# Side-chain changes in a nanobody against a Nitrosopumilus output domain

The target was a Nitrosopumilus output domain-containing protein from the TACK group, possibly represented here by a single domain.

Target sequence: MENYTVKRALVAVIIERTLNEFGKAEYREVENRLESEYGIYFTDCLENPEYFKRVIQDIYGNAHKQILEKINDYLGELREQKDYSDFIKILEHTN

Starting nanobody (VHH, 112 residues): EVQLVESGGGLVQAGGSLRLSCVASGITSSNQLYAWYRQPPGNERDWVATIHRDITAYADSVKGRFTVSRDNAKNTLYLQMNSLEPEDTATYYCWDLVREIWGQGTLVTVSS

Folding the sequences together gives this model.
Amino acid sequence: MENYTVKRALVAVIIERTLNEFGKAEYREVENRLESEYGIYFTDCLENPEYFKRVIQDIYGNAHKQILEKINDYLGELREQKDYSDFIKILEHTN
Amino acid sequence: EVQLVESGGGLVQAGGSLRLSCVASGITSSNQLYAWYRQPPGNERDWVATIHRDITAYADSVKGRFTVSRDNAKNTLYLQMNSLEPEDTATYYCWDLVREIWGQGTLVTVSS
Repeated sequence: MENYTVKRALVAVIIERTLNEFGKAEYREVENRLESEYGIYFTDCLENPEYFKRVIQDIYGNAHKQILEKINDYLGELREQKDYSDFIKILEHTN
Repeated sequence: EVQLVESGGGLVQAGGSLRLSCVASGITSSNQLYAWYRQPPGNERDWVATIHRDITAYADSVKGRFTVSRDNAKNTLYLQMNSLEPEDTATYYCWDLVREIWGQGTLVTVSS
């Protein structure tokens, strides 16, 4: 049965929690950029990792690597599941 | 063998509260990834809430009204349901997302 809704929701909460820890102004800017540029929300980032990656690279510059590290920490053992590991691999892929 | 047993369902008036329990048993439970689903009469199962460690996520329809939590000492997952509405009427299931195991379900009926 479909449990992808759960994965989308967990990833969204992890992203929101992570970004809030790095600053509410930047959190809101990411939210706004995802919506304005791609028409997506945090709940869409699991299936749109490239859009999310681009936005956090633009807003945080090199500090986006600290964002990814924290997302990895929150994911923990979830990374053993393919959907989560594929998501993080795309985010970690350098230009 | 891992088993999930839900309890705490019943009949409640709109605006009321219930707390559901899901007891997990079996060999080693380092698993910290569980969910609550519900199946309204005549409808498909809908996701309600998920807990991963101390991270929780909720369906929009229950945000602010429902809270998922866990007591590791008792191997028990809870769903606190407040401000219940007739639309919350359903059989509630807990789900082990790692082992893909369902509980038997517990019926919640919310009367207007």

Both chains are numbered sequentially, without an antibody numbering scheme. Every structure and outcome described here is a prediction, and none has been checked by experiment.

The starting nanobody lay across two helical stretches of the target, mainly through CDR2. Binder H52 rested against target L10, E77 and L78 and hydrogen-bonded to the backbone of target Y74 and L75. Binder I55 covered target V13, I14 and Y74, while binder A57 faced target A9. Two salt bridges joined binder R53 to target E77 and binder D54 to target R17.

Outside CDR2, binder L33 of CDR1 met target L78. Framework residues Y37 and W47 gathered around target V6, together with T50 of CDR2 and L97 of CDR3.

Each variant was made from, and compared with, the best design so far, called the template. All changes refer to binder positions.

## D54Y

D54Y, in CDR2, was disfavored by the calculation. Aspartate had paired with target R17, whereas the tyrosine variant could not be docked with confidence. A negative charge probably suited the neighboring arginine better than a bulky neutral ring.

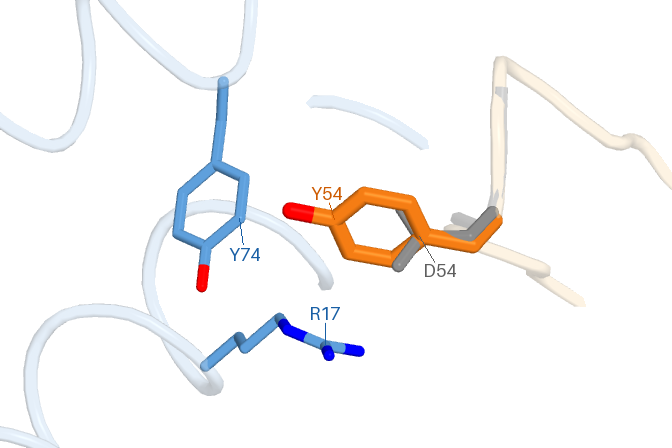
D54Y near target R17 and Y74, with the old side chain in gray, the new one in orange and target residues in blue. In every panel, a dashed line is a polar contact in that particular model; the discussion ignores those that don't recur across predictions.

## I55A

The calculation strongly disfavored I55A, also in CDR2. Isoleucine had filled the space against target V13, I14 and Y74, and with alanine no reliable complex emerged. A methyl group was presumably too small to cover this hydrophobic patch.

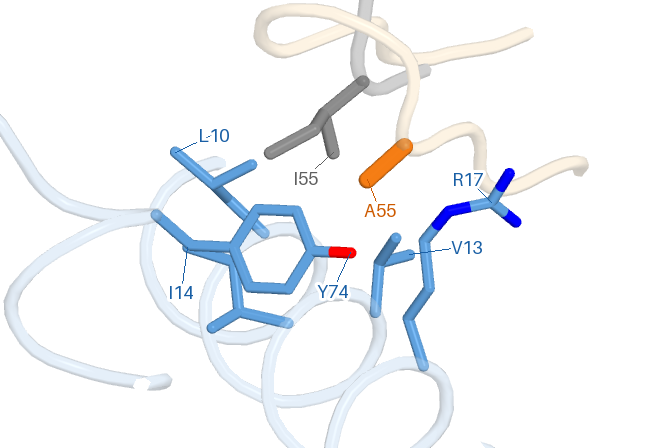
I55A with target L10, V13, I14, R17 and Y74.

## L97I

L97I, in CDR3, was strongly disfavored. Leucine had leaned on target V6, but its isomer left the binder's placement uncertain. Isoleucine branches closer to the backbone and may have fitted poorly, although the contacts did not establish a cause.

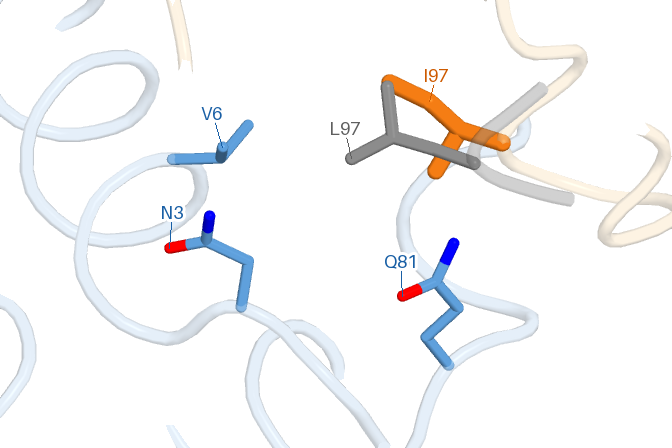
L97I with target N3, V6 and Q81.

## L33A/H52Y

The calculation was essentially indifferent to L33A/H52Y, and the template was kept. In CDR1, alanine only grazed target L78, against which leucine had rested. In CDR2, tyrosine lay against target L75 and L78 and kept the hydrogen bond to the L75 backbone, but lacked histidine's other contacts.

Binder R53 lost its salt bridge to target E77, while binder D54 gained a backbone hydrogen bond with target R17. This variant alone could not distinguish two neutral changes from two opposing ones.

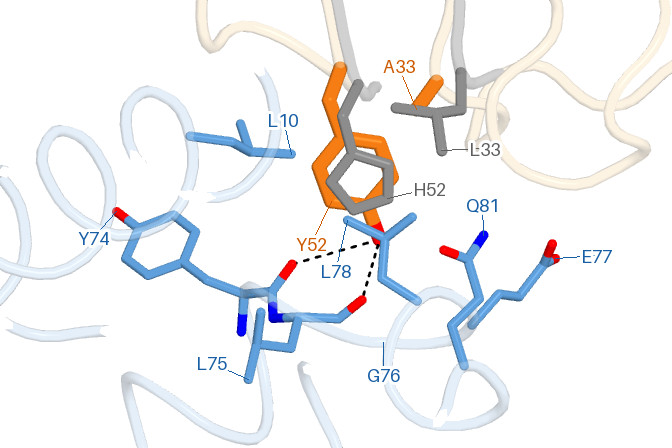
L33A/H52Y with target L10, Y74 through L78, and Q81.

## L33F/I55Q

L33F/I55Q was heavily disfavored by the calculation. The original side chains had touched target L78 and the V13, I14 and Y74 patch, respectively, and the variant had no dependable docking geometry. Phenylalanine might have crowded the interface, or glutamine might have been too polar for the patch.

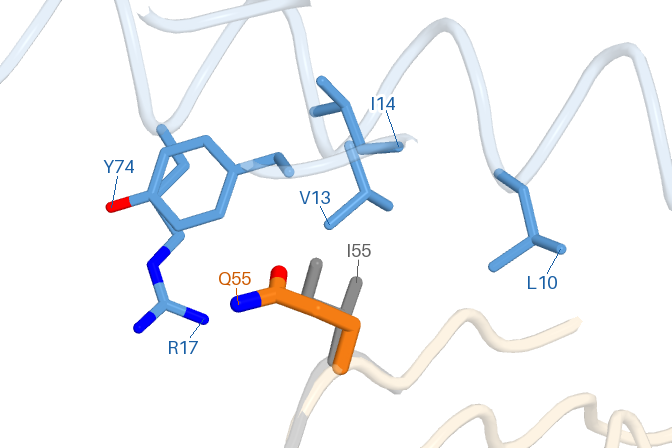
I55Q with target L10, V13, I14, R17 and Y74, the variant overlaid on the earlier design's pose.

## D54Q

The calculation disfavored D54Q. Glutamine can form hydrogen bonds but cannot replace aspartate's salt bridge to target R17, and the binder's position became uncertain. Taken with D54Y, this suggested that polarity alone was not enough and that charge mattered.

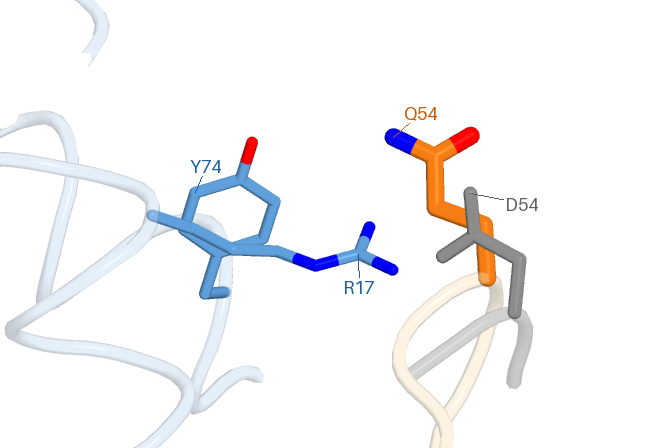
D54Q beside target R17 and Y74.

## I55V/A57L

I55V/A57L was strongly disfavored and yielded no trustworthy complex. Valine shortened the side chain that had covered target V13, I14 and Y74, while leucine added bulk where alanine had met target A9. Underfilling one site and overfilling the other were both plausible explanations.

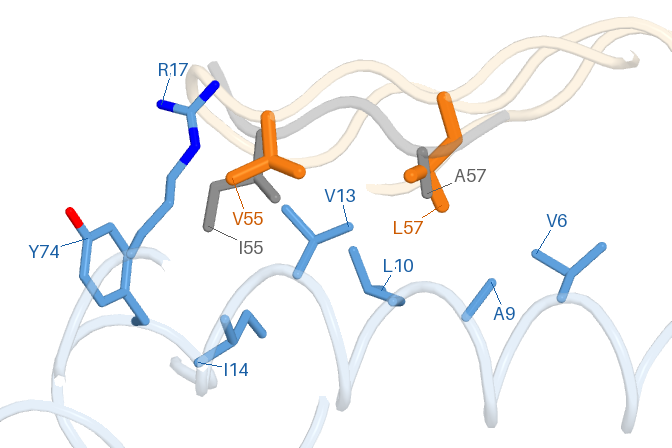
I55V/A57L with target V6, A9, L10, V13, I14, R17 and Y74.

## H52Y

On its own, H52Y was favored by the calculation and became the template. Like histidine, tyrosine touched target L10 and L78, but its hydrogen bonds went to the backbone of target L75 and E77 instead of Y74 and L75. The larger ring probably filled the space between the leucines better while retaining a polar group.

The gain came despite loss of the salt bridge from binder R53 to target E77. It also implied that L33A had cancelled the benefit of tyrosine in the earlier pair.

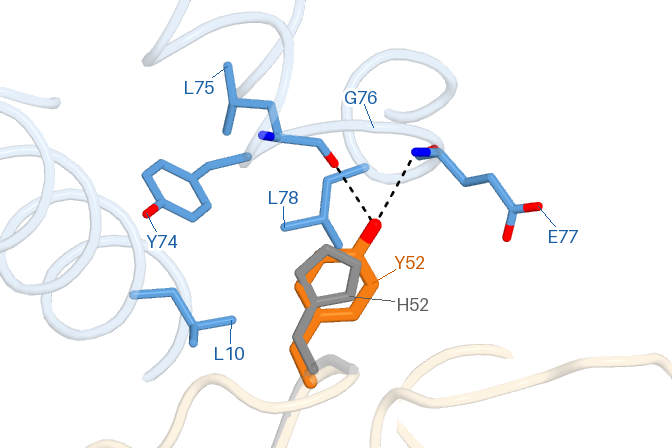
H52Y with target L10 and Y74 through L78.

## D54Y with Y52 present

Repeated on the new template, D54Y was disfavored. Aspartate had made both a salt bridge and a backbone hydrogen bond with target R17, whereas tyrosine merely brushed that residue. The preference for aspartate thus held with either residue at binder position 52.

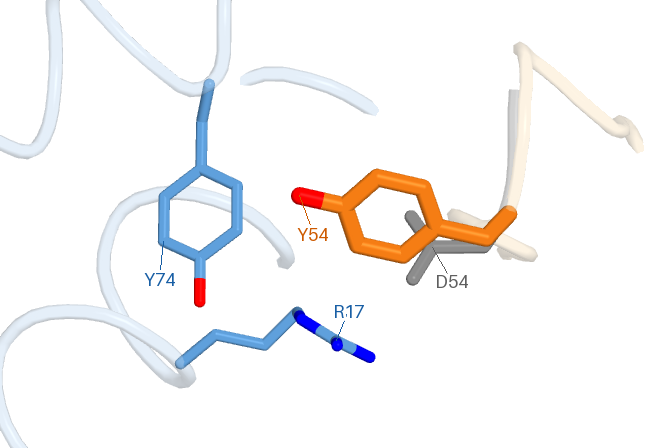
D54Y next to target R17 and Y74.

## A57W

The calculation strongly disfavored A57W, in CDR2. Alanine had sat against target A9, and tryptophan left no confidently placed complex. Contact between two alanines implies a close approach of the backbones, which probably left no room for an indole ring.

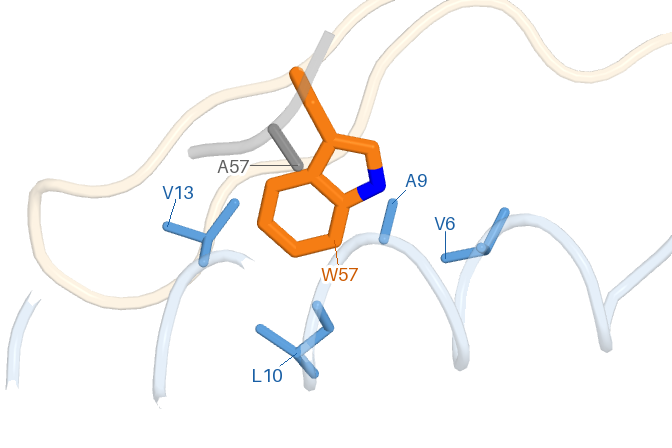
A57W with target V6, A9, L10 and V13.

## Y52M/I55F

Y52M/I55F was disfavored by the calculation. Methionine kept contact with target L10 but lost tyrosine's hydrogen bonds and its contact with target L78. Phenylalanine retained target V13 and Y74, exchanging I14 for R17.

The binder also shifted. Its W47 moved from target T5 and V6 to V13, and its T50 left target V6, which binder Y37 and W95 now met. Either change could have caused this rearrangement.

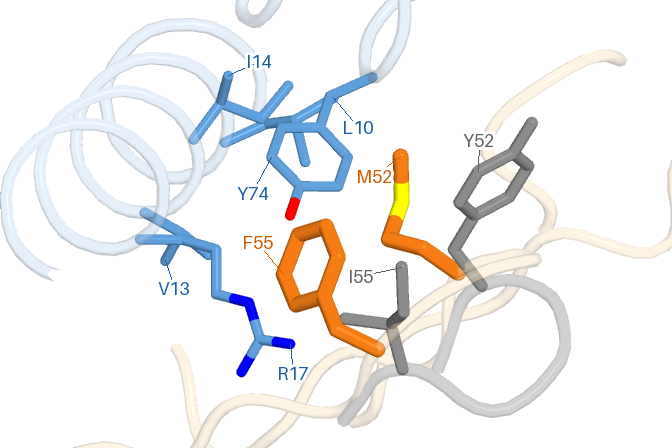
Y52M/I55F with target L10, V13, I14, R17 and Y74, the old binder overlaid on the new pose.

## Y52H/T56M

The calculation disfavored Y52H/T56M, both in CDR2. Histidine recovered its original contacts, and binder R53 regained its salt bridge to target E77 and its hydrogen bond to the target D73 backbone. Binder W47 lost contact with target T5. Methionine, like threonine, only skimmed target V13.

Reversal of H52Y was the likely cost, although T56M was not tested alone. Restoring polar contacts had not been enough to match the template.

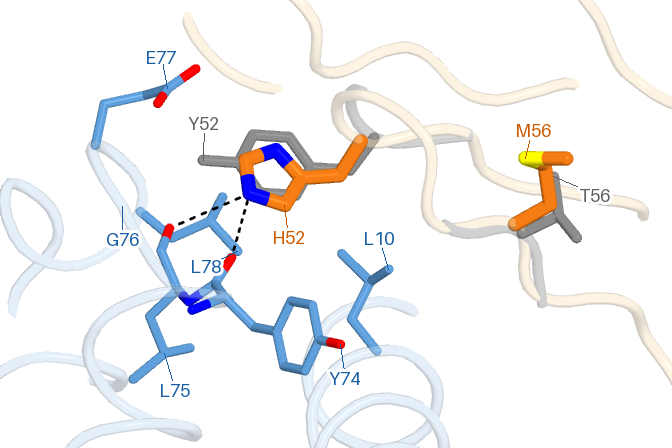
Y52H/T56M with target L10 and Y74 through L78.

## L97D

L97D was favored by the calculation and carried forward. Aspartate preserved leucine's contact with target V6 and added a salt bridge to target K7. In CDR1, binder L33 gained contacts with target V6 and L10, and binder N31 reached target E77.

The neighboring lysine apparently made this seemingly hydrophobic site suitable for an acid. Aspartate also shares leucine's unbranched beta carbon, which may help explain why it fitted where isoleucine had not.

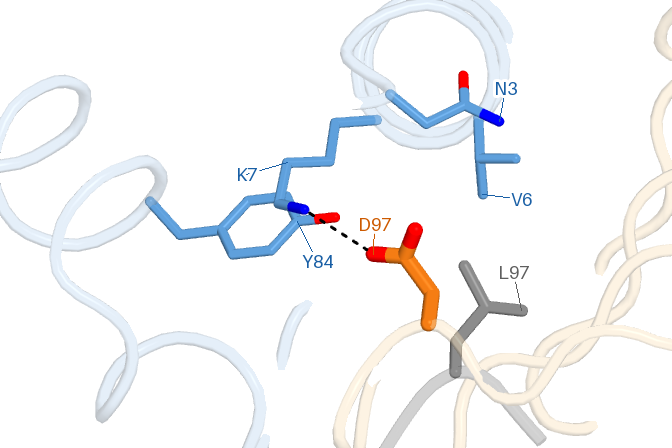
L97D with target N3, V6, K7 and Y84.

## R53H/I55L

The calculation favored R53H/I55L, which became the next template. Arginine had hydrogen-bonded to the target D73 backbone, whereas histidine made only a glancing contact with target E77. Binder N31 lost its contact with that glutamate. Leucine kept the template isoleucine's contacts with target L10, I14 and Y74 and traded V13 for R17.

Leucine may have matched the patch more closely at the same size, but neither change could be credited separately.

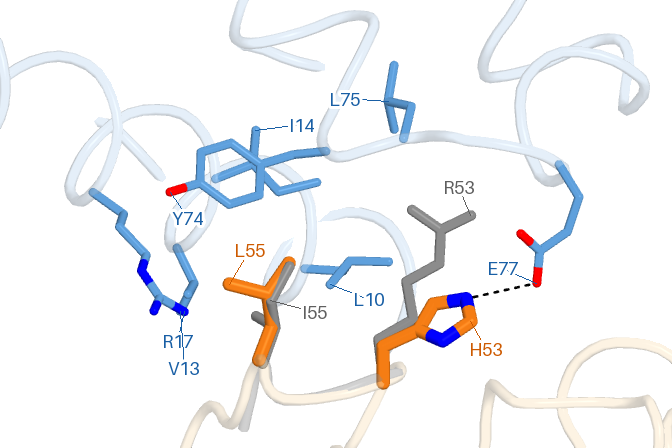
R53H/I55L with target L10, V13, I14, R17, Y74, L75 and E77.

## Y52F/D54W

Y52F/D54W was disfavored. Phenylalanine kept the ring contacts with target L10, L75, E77 and L78 but, lacking a hydroxyl, lost the hydrogen bonds to E77 and the L75 backbone. Tryptophan lay against target Y74 and gave up the salt bridge to target R17. Binder D97 also lost its bridge to target K7. The new aromatic contact apparently did not repay these combined polar losses.

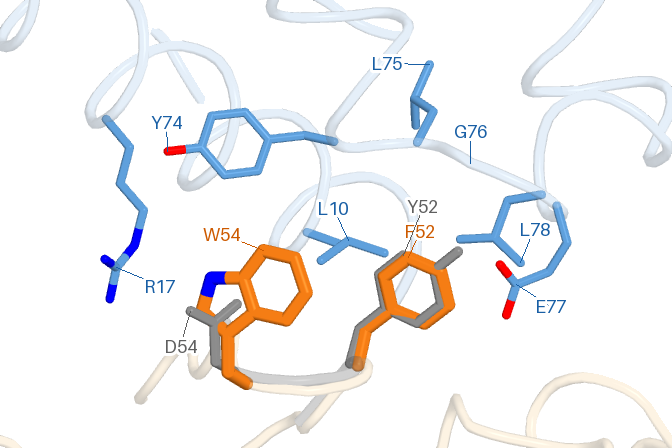
Y52F/D54W with target L10, R17 and Y74 through L78.

## D54E

D54E was neither favored nor disfavored, so aspartate was retained. The longer glutamate lost the salt bridge and only brushed target R17 and Y74. Since every neutral replacement had fared poorly, a negative charge near R17 may have mattered more than an exact ion-pair geometry.

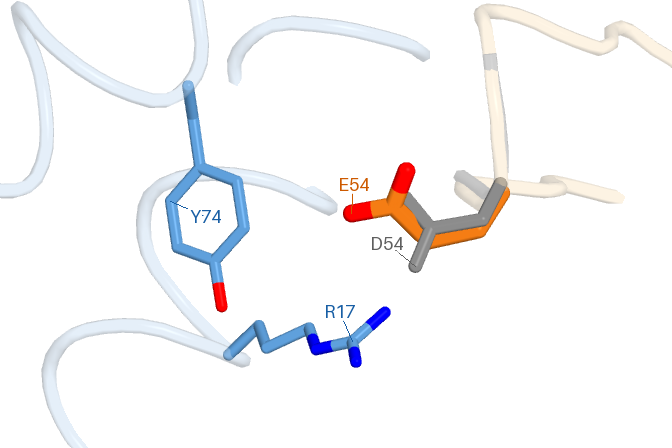
D54E beside target R17 and Y74.

## L55F/A57D

The calculation strongly disfavored L55F/A57D. Phenylalanine kept leucine's contacts with target I14, R17 and Y74 but exchanged L10 for V13. Aspartate touched target V13 instead of A9, placing a charge against a nonpolar surface. That mismatch, the bulk of the ring, or both could account for the result.

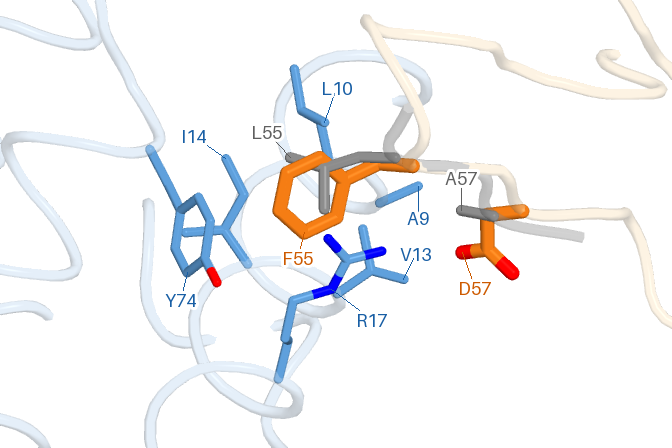
L55F/A57D with target A9, L10, V13, I14, R17 and Y74.

## The resulting design

The best design carried H52Y, R53H, I55L and L97D. The calculation strongly favored it over the starting nanobody and modelled its interface with confidence.

Final sequence: EVQLVESGGGLVQAGGSLRLSCVASGITSSNQLYAWYRQPPGNERDWVATIYHDLTAYADSVKGRFTVSRDNAKNTLYLQMNSLEPEDTATYYCWDDVREIWGQGTLVTVSS

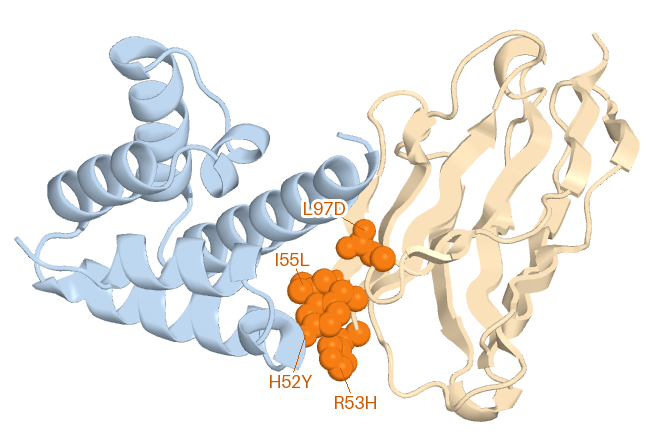
The whole final complex, with the target in pale blue, the binder in pale orange and side chains that differ from the start as orange spheres.

## What this target wants from a binder

The predictions favored a closely fitted hydrophobic center in CDR2. Binder position 52 did best with tyrosine, which combined ring contacts around target L10 and L78 with hydrogen bonds to target L75 and E77. Position 55 suited leucine or isoleucine against target L10, I14 and Y74, and position 57 suited a small alanine opposite target A9. Binder L33 appeared worth keeping for its contacts with target V6, L10 and L78, supported by binder Y37, W47 and T50 along the target's first helix.

Around this center, the predictions favored acids facing the target's basic residues: aspartate or glutamate at binder position 54 near target R17, and aspartate at 97 near target K7. The original salt bridge from binder R53 was dispensable.

The changes to avoid were neutral residues at 54, alanine at 55, tryptophan at 57 and isoleucine at 97. Valine, glutamine or phenylalanine at 55, and leucine or aspartate at 57, also appeared only in disfavored variants, though always alongside a second change.